# Swapping side chains on a minibinder for the leucine-responsive regulatory protein

The leucine-responsive regulatory protein is a bacterial transcription regulator, and the version here came from Pseudomonadota. The site lay toward its C-terminal end, where a beta strand ran beside a helical stretch.

The target sequence: MDVFDRKILSALQHDGRLTNGELAERVGLSSSQCSRRRTQLELSGVIEGYVARVNPLKVGIALTSMISVTLNNHNESNAEDLRKLLKSNEKVLDAYALTGEMDYHIKVVSADLEDLSDFINKVLLSHDAVQNVRTSIALGTIKSSTVLPLDQA

The starting binder, 71 residues long: GKSEYRLPLNGKKADLYVKAEPGKALTIEHNKEISAELFLKIARAMLENKEKDSEEIIEKVKKVIKEYFEQ

Backbone model:
């Protein structure tokens, strides 16, 4: 991956709707060169896809919460089942195993407190693998970005 | 202290922990022994009073818990 590929990625991270012509103007290549490089970045999986960024408040998602999940232990089958549930549940935006396999940290969005309570108490705590949860409700968002810092030197 | 509260249950380690740090986070730690109804009442009390200082938020939470168990 060379400097032109990094410039293409940087531009697309800020505006995924750029045409190959617009991209060419920004990176100093021809439109056909940008088209070929963009296609190779897509085929290689360096570009995983293109998505819209949606304002959560404007679509009725009022709460963002960070939840730490403590596992009650010993049953690898139950723990694997929980991981599958976290992967598939649409309210879970991020899920990490931070210090070994017994604790997860997840980012959850919800419409309101009732929605959050249903997720925590009827989805997480009802699961056999879960011992307890610690929920921190975000009082505001300082920054939320998907843009990766790319070396452009 | 004044920014947190732990509910003792039957001489066991508390199954409910609440911490209020205005301008930072509102935190509830609980397990299966705490009902969804009590969780919701606590969370609502904290969010409705999020602009108050931590001591006032915790006093509101204590009142909610007391009323819940004395009903």
């Amino acid at each position: 991956m060379d400097v032109f590929d990094r410039k293409i990625l940087s531009a697309l991270q800020h505006d995924g709707r750029l045409t190959n012509g617009e991209l060419a103007e920004r990176v100093g290549l021809s439109s056909s060169q940008c088209s070929r490089r963009r296609t190779q970045l897509e085929l290689s999986g360096v570009i995983e896809g293109y998505v819209a960024r949606v304002n959560p408040l404007k679509v009725g998602i009022a709460l963002t919460s960070m939840i730490s999940v403590t596992l009650n232990n010993h049953n690898e089958s139950n723990a694997e089942d929980l991981r599958k549930l976290l992967k598939s549940n649409e309210k879970v935006l991020d899920a990490y195993a931070l210090t070994g396999e017994m604790d997860y940290h997840i980012k959850v969005v919800s419409a309101d407190l009732e929605d959050l309570s249903d997720f925590i108490n009827k989805v997480l705590l009802s699961h056999d693998a879960v011992q307890n949860v610690r929920t921190s409700i975000a009082l505001g968002t300082i920054k939320s970005s998907t843009v990766l810092p790319l070396d452009q030197a | 202290g004044k920014s947190e509260y732990r509910l003792p249950l039957n001489g066991k380690k508390a199954d409910l922990y609440v911490k209020a740090e205005p301008g930072k986070a509102l935190t509830i730690e609980h397990n299966k022994e705490i009902s969804a109804e009590l969780f919701l009442k606590i969370a609502r009390a904290m969010l409705e009073n999020k602009e108050k200082d931590s001591e006032e938020i915790i006093e509101k939470v204590k009142k909610v818990i007391k009323e819940y168990f004395e009903q």

The binder's third strand paired with the target's strand, from Val133 to Ile137. Its first helix lay against the target's helical face, around Leu113, Ser117 and Asn121. A script chose the swaps, and each round was made on the running best and compared with it. Every structure and binding outcome here was predicted by computer, not measured.

## Round 1: histidine 30 to glutamine

I'd call histidine 30 to glutamine a winner for predicted binding. On the binder's third strand, glutamine kept the backbone hydrogen bond to the target's Val133 and the contact with Leu125, but gave up histidine's bond to Asn121. The binder's Phe39 also reached target Leu116, so the benefit may have been indirect. Gln30 was carried forward.

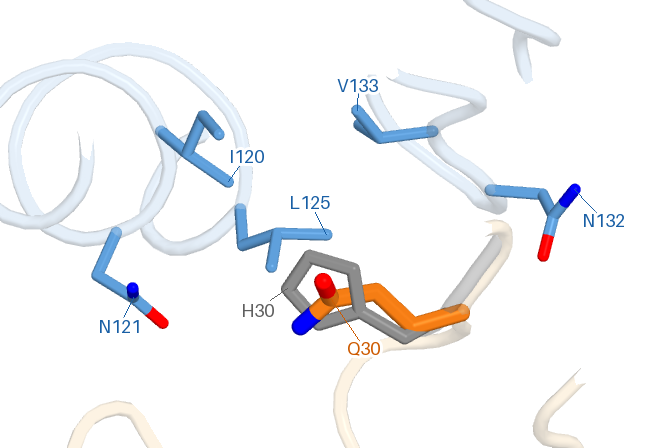
Histidine 30 to glutamine near target Asn121, Leu125 and Val133, with the old side chain gray, the new one orange and target residues blue. Throughout, dashed lines are the polar contacts of just the one model drawn; the text goes by what most predictions agree on, which may be fewer bonds.

## Round 2: alanine 36 to glutamine

Once alanine 36 became glutamine, the modelled grip was about as tight as the running best's. This first-helix position still touched the target's Asn121 and added hydrogen bonds to Ser117 and Asp118, while the binder's Phe39 lost Leu116. Exposed hydrogen bonds often do little more than replace bonds to water. Alanine stayed.

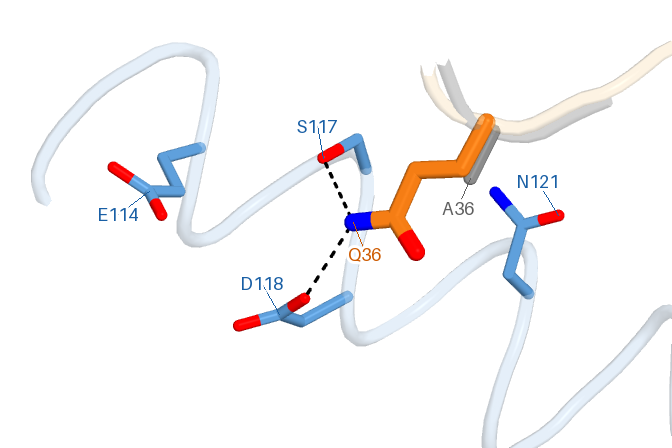
Alanine 36 to glutamine, with target Ser117, Asp118 and Asn121.

## Round 3: glutamine 30 to methionine

Due to the swap of glutamine 30 to methionine, the predicted interaction was undermined. Methionine met the same target residues, Leu125 and Val133, and the binder's Thr27 and Lys32 even gained a little packing. The contacts did not explain the loss, and glutamine stayed.

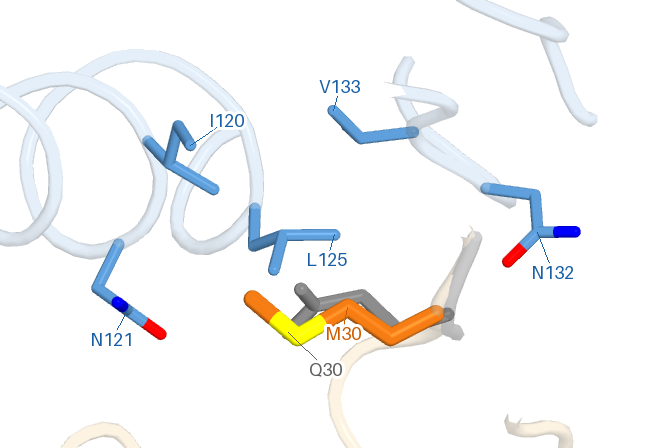
Glutamine 30 to methionine, with target Leu125 and Val133.

## Round 4: phenylalanine 39 to tryptophan, leucine 47 to tyrosine

Provided both swaps were present, the binder's computed hold tightened. Both sat on the first helix. Trp39 covered the target's Leu116, Ser117 and Ile120, as phenylalanine had. Tyr47 kept target Leu113 and traded Ile137 for Leu63 and Leu139. Larger rings plausibly filled this greasy surface better, though neither swap was tested alone. Both were kept.

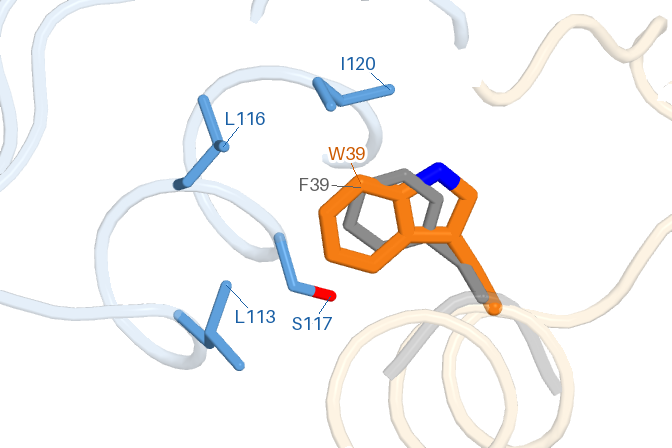
Phenylalanine 39 to tryptophan, with target Leu113, Leu116, Ser117 and Ile120.

## Round 5: threonine 27 to valine

I'd count threonine 27 to valine a loser for predicted binding. On the pairing strand, threonine had leaned on the target's Arg134 and hydrogen-bonded to Ser136. Valine, similar in shape but without a hydroxyl, touched both and lost the bond. That probably accounted for the drop, and threonine stayed.

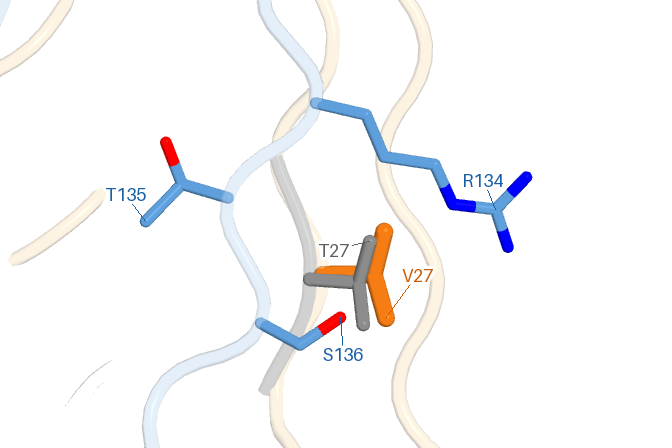
Threonine 27 to valine, with target Arg134, Thr135 and Ser136.

## Round 6: alanine 25 to serine, asparagine 31 to glycine, lysine 50 to arginine

Once these swaps were made, the binder was predicted to grip more loosely than the running best. Ser25, on the third strand, lost a faint touch on target Ile137. In the loops, Gly31 kept the backbone bond to target Asn132, and Arg50 still met Leu139. Glycine may have added costly flexibility, but the contacts singled out no cause. None was kept.

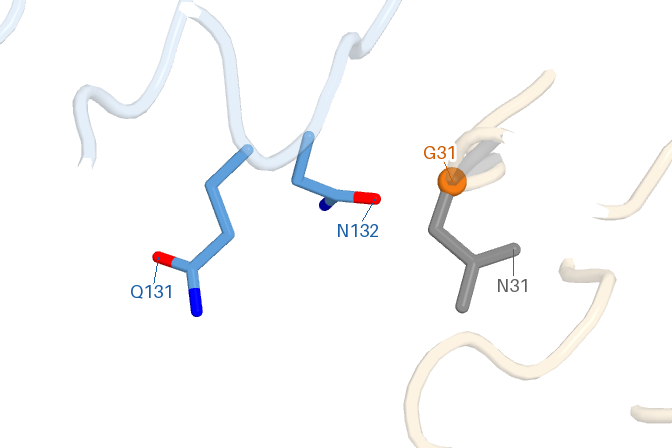
Asparagine 31 to glycine, with target Gln131 and Asn132.

## Round 7: tyrosine 17 to phenylalanine, alanine 25 to glutamate, lysine 32 to glutamate

Due to this trio, the modelled interaction was badly undermined, and the running best stood. Strand positions 17 and 25 had only grazed the target. The loop residue Lys32, however, had hydrogen-bonded to the target backbone at Leu125, His127 and Val130, and glutamate lost those bonds. An amine can donate to backbone carbonyls where a carboxylate cannot, making this the likeliest cause. The binder's Lys24 and Tyr47 also let go of target Leu139.

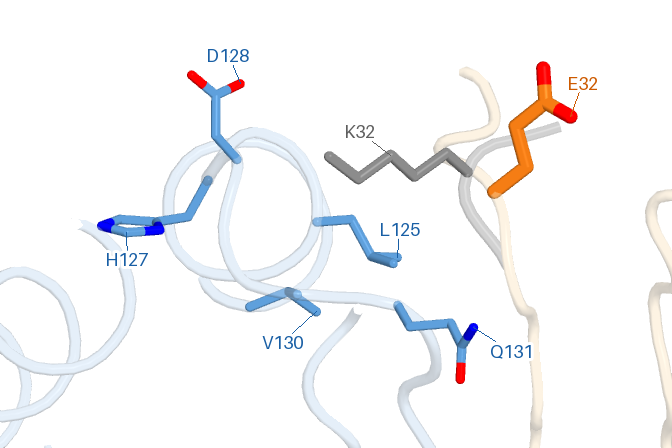
Lysine 32 to glutamate, with target Leu125, His127 and Val130.

## Round 8: glutamate 29 to proline, leucine 40 to isoleucine

With this pair present, the predicted hold loosened drastically, and the binder had no reliable placement. Glu29 had bonded to the target's Asn132 and formed a salt bridge with Arg134, while Leu40, on the first helix, had rested against Leu113 and Glu114. Proline lacks a backbone NH and tends to distort strands, so it was my main suspect. Both swaps were dropped.

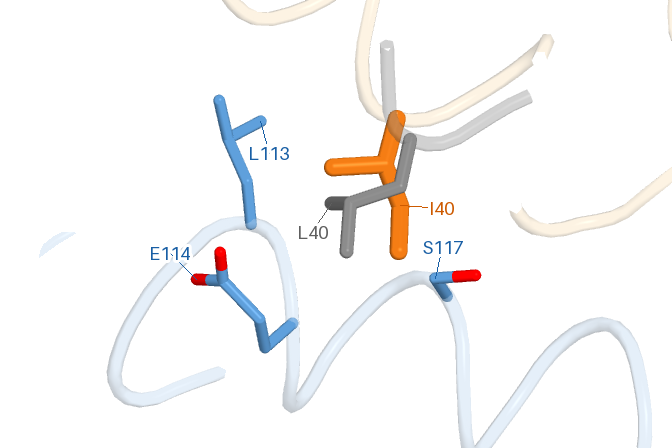
Leucine 40 to isoleucine, with target Leu113, Glu114 and Ser117.

## Round 9: glutamate 21 to arginine, asparagine 31 to tyrosine, leucine 40 to aspartate

I'd call this set a heavy loser for predicted binding. No trustworthy complex emerged, leaving only the old contacts to reason from. Glu21, on the second strand, had brushed target Leu139, and Asn31 had made a backbone bond to Asn132. Aspartate at 40 would have put a negative charge beside the target's greasy Leu113 and acidic Glu114, a plausible mismatch. Nothing was kept.

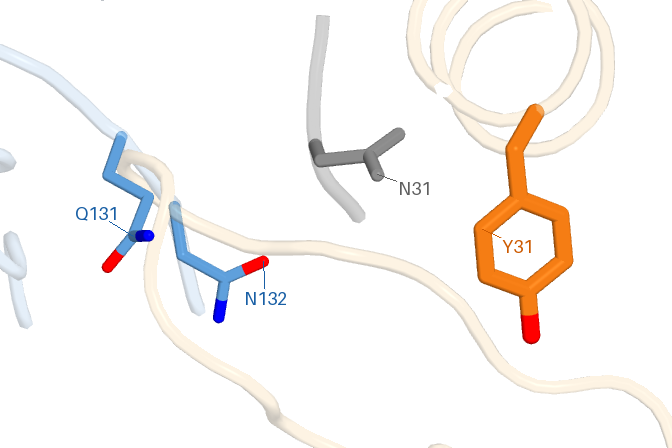
Asparagine 31 to tyrosine, laid onto the earlier design's pose, with target Gln131 and Asn132.

## Round 10: glutamate 29 to arginine, tyrosine 47 to asparagine

Once both were in place, the computed grip was far looser than the running best's, with no dependable pose. Arginine put a positive charge where glutamate had paired with the target's Arg134. Asparagine was small and polar where tyrosine had spanned target Leu63, Leu113 and Leu139. Either could have hurt, and both were discarded.

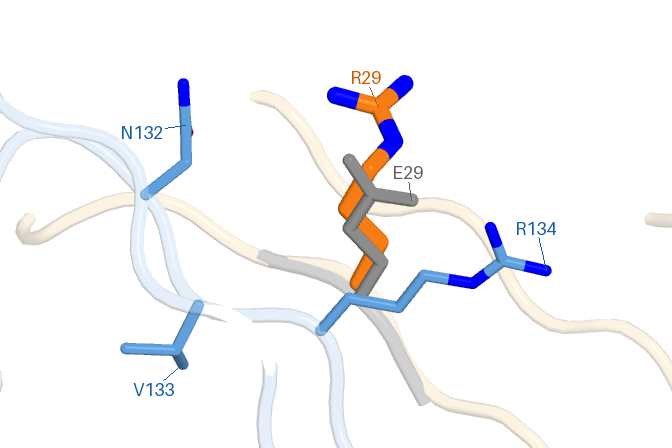
Glutamate 29 to arginine, with target Asn132, Val133 and Arg134.

## Round 11: lysine 24 to valine, alanine 25 to serine, valine 61 to alanine

Due to these three swaps, the predicted interaction was reinforced. On the third strand, Val24 kept the backbone bond to target Leu139, and Ser25 skimmed Ile137 and Leu139 as alanine had. Position 61, on the second helix, stayed clear of the target. Valine's preference for strands may have helped, but the contacts left the gain unexplained. All three were carried forward.

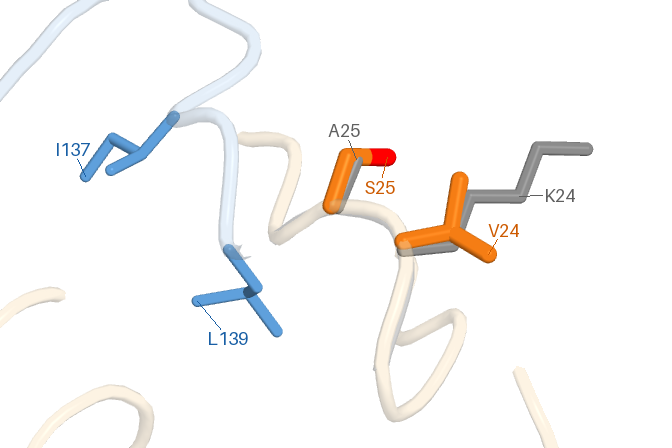
Lysine 24 to valine and alanine 25 to serine, with target Ile137 and Leu139.

## Round 12: glutamine 30 to glutamate, alanine 36 to methionine, leucine 40 to glycine

Provided all three were present, the modelled hold loosened sharply. Glu30 kept glutamine's contacts, and Met36 added the target's Ser117 and Ile120. Gly40, with no side chain, lost target Leu113 and Glu114. That gap, glycine's tendency to weaken helices, or the new charge beside target Leu125 could each have contributed. The running best stood.

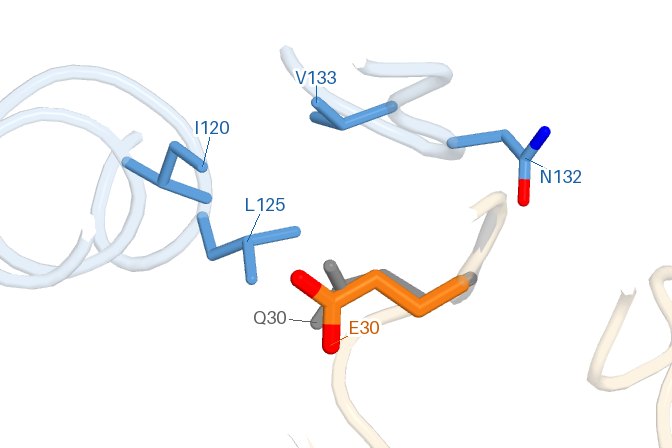
Glutamine 30 to glutamate, with target Ile120, Leu125 and Val133.

## Round 13: glutamate 29 to arginine, isoleucine 34 to leucine, tyrosine 47 to phenylalanine

I'd rate this combination a loser for predicted binding, and it was dropped. Arg29 lay against the target's Arg134, as glutamate had, though by now without a salt bridge to lose. Leu34, in a loop, gave up a faint touch on target Asn121, and Phe47 met the same leucines as tyrosine. Repulsion between the arginines was a possible cause, but was not isolated.

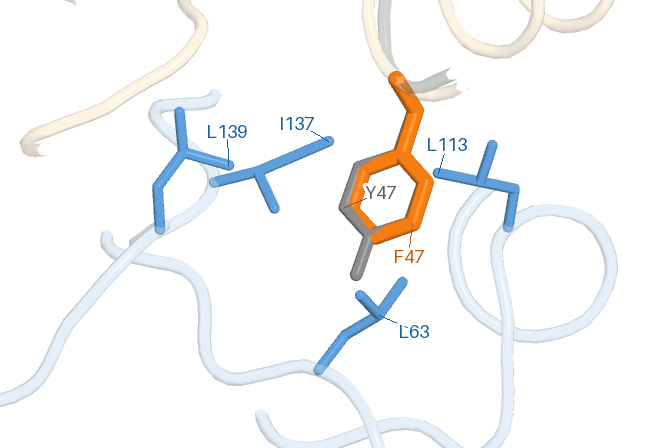
Tyrosine 47 to phenylalanine, with target Leu63, Leu113 and Leu139.

## Round 14: glutamate 29 to histidine, tryptophan 39 to phenylalanine

Once this pair was introduced, the binder was expected to grip about as tightly as the running best. His29 still rested on the target's Arg134. Phe39 kept target Leu116, Ser117 and Ile120, losing only Thr135, which tryptophan had come to reach. Unless the effects cancelled, neither the acid nor the larger ring was essential. Glu29 and Trp39 stayed.

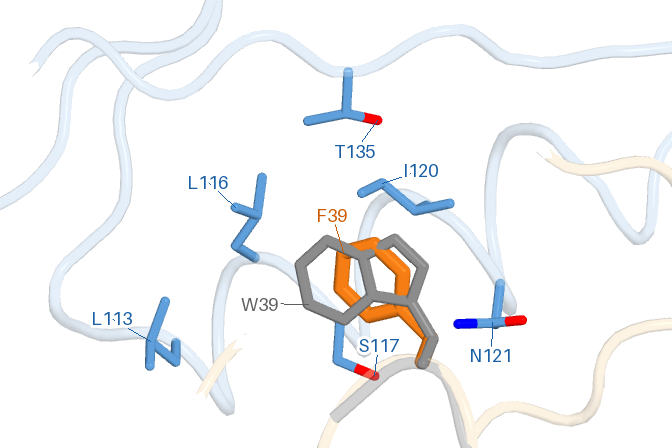
Tryptophan 39 to phenylalanine, with target Leu116, Ser117, Ile120 and Thr135.

## Round 15: isoleucine 28 to tyrosine

Due to the swap of isoleucine 28 to tyrosine, the computed interaction was undermined. This mid-strand position kept its backbone bond to the target's Thr135 and even gained contact with Ile137, so the contacts offered no explanation. Perhaps the ring crowded a space that suited isoleucine, which stayed.

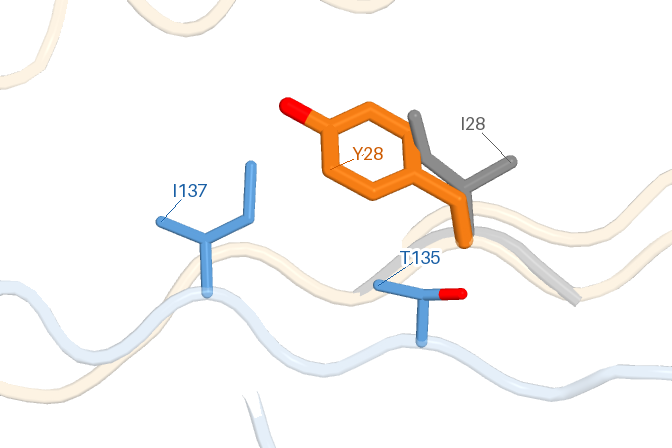
Isoleucine 28 to tyrosine, with target Thr135 and Ile137.

## Round 16: glutamine 30 to phenylalanine, tyrosine 47 to glutamate

With both swaps present, the predicted hold loosened greatly. Phe30 kept the backbone bond to target Val133 but lost Leu125. Glu47 retained only target Leu113, leaving Leu63 and Leu139 and bringing a charge to a hydrophobic patch. New contacts from the binder's Thr27, Glu29 and Lys32 apparently did not compensate. Neither swap was kept.

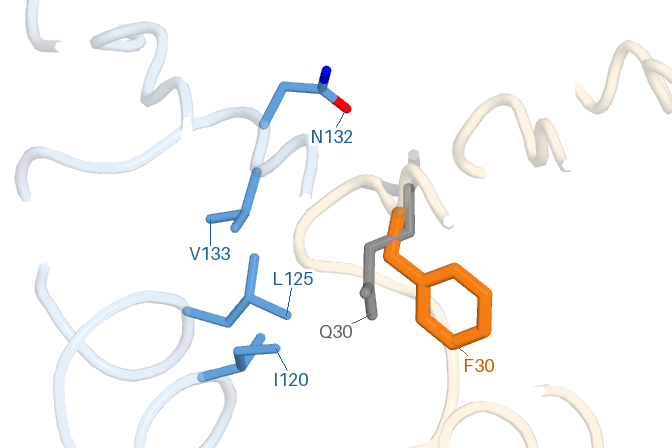
Glutamine 30 to phenylalanine, with target Ile120, Leu125 and Val133.

## Round 17: leucine 26 to phenylalanine, alanine 36 to glutamate, tyrosine 47 to valine

I'd call these swaps a loser for modelled binding. On the strand, Phe26 preserved leucine's contacts with target Ile137 and Leu139. Glu36 bonded to target Ser117 but sat near the like-charged Asp118. The short Val47 lost target Leu63 and Leu139, and the binder's Lys50 also left Leu139. Repulsion and lost coverage were both plausible causes, and the set was dropped.

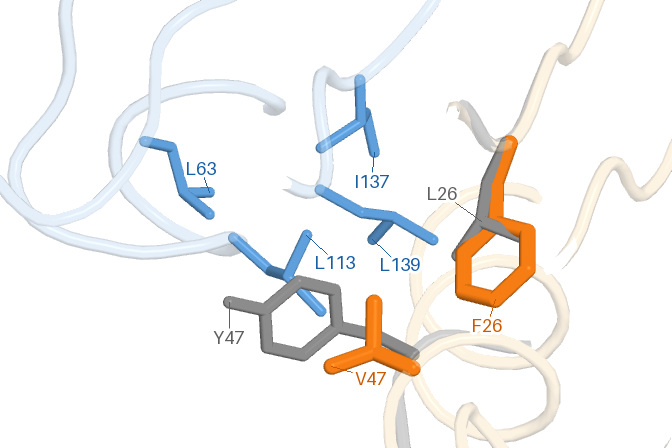
Leucine 26 to phenylalanine and tyrosine 47 to valine, with target Leu63, Leu113, Ile137 and Leu139.

## Round 18: leucine 40 to proline

Once leucine 40 became proline, the predicted grip was looser than the running best's. Proline left the target's Leu113 and Glu114 and only brushed Ser117 and Asn121. The binder's Arg44 lost its salt bridge to Glu114, and Lys32 traded its hold on target Leu125 and Val130 for a backbone bond to Gln131. Such spreading changes suggested a disturbed helix. Leucine stayed.

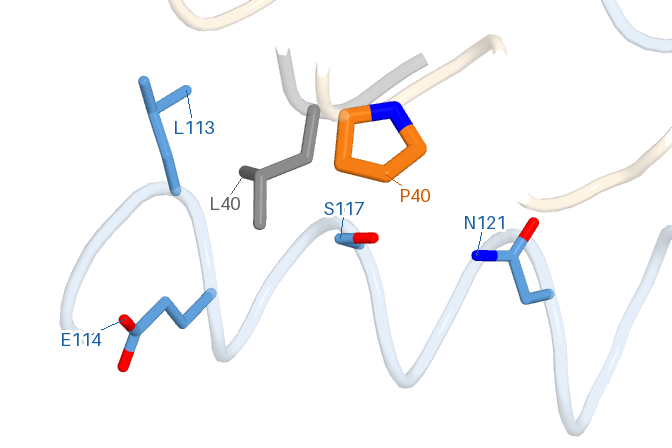
Leucine 40 to proline, with target Leu113, Glu114, Ser117 and Asn121.

## Round 19: alanine 36 to isoleucine

With alanine 36 swapped to isoleucine, the modelled interaction was undisturbed. Isoleucine added the target's Ser117 and Ile120 to alanine's contact with Asn121. As with glutamine earlier, touching more of the target brought no clear gain, suggesting that this position tolerated bulk without rewarding it. Alanine stayed.

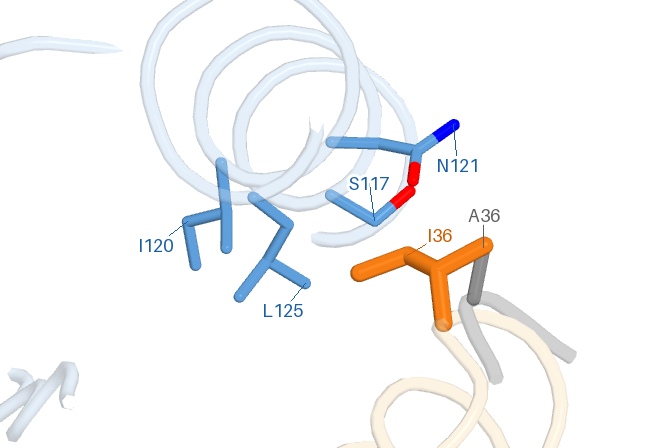
Alanine 36 to isoleucine, with target Ser117, Ile120 and Asn121.

## The overall best design

The best design came from round 11 and differed from the start at Val24, Ser25, Gln30, Trp39, Tyr47 and Ala61. Its interface was confidently modelled, and it was predicted to bind far better than the starting binder.

Its sequence: GKSEYRLPLNGKKADLYVKAEPGVSLTIEQNKEISAELWLKIARAMYENKEKDSEEIIEKAKKVIKEYFEQ

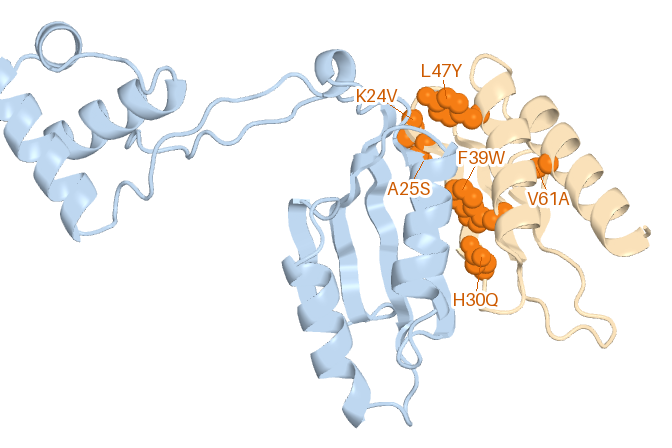
The whole final complex, with the target pale blue, the binder pale orange and the side chains that differ from the start as orange spheres.

## What this target wants from a binder

The predictions favored a strand pairing through binder positions 24, 26, 28 and 30 with the backbone of target Leu139, Ile137, Thr135 and Val133. Single swaps supported a hydroxyl at 27 for target Ser136, isoleucine over tyrosine at 28, and glutamine over histidine or methionine at 30. Lysine at 32 appeared well suited to the target backbone around Leu125 to Val130.

On the helix, the predictions favored hydrophobic cover: an aromatic ring at 39 over target Leu116 and Ile120, leucine at 40 against Leu113, and tyrosine at 47 across Leu63, Leu113 and Leu139. The binder's Arg44 supplied a salt bridge to target Glu114, and alanine was enough at 36.

Designs fared worse in the predictions with proline in the contacting strand or helix, glycine or aspartate at 40, glutamate at 32, a small or polar residue at 47, or arginine at 29 facing target Arg134. Most of those swaps came in combinations, so they were warning signs more than proven causes.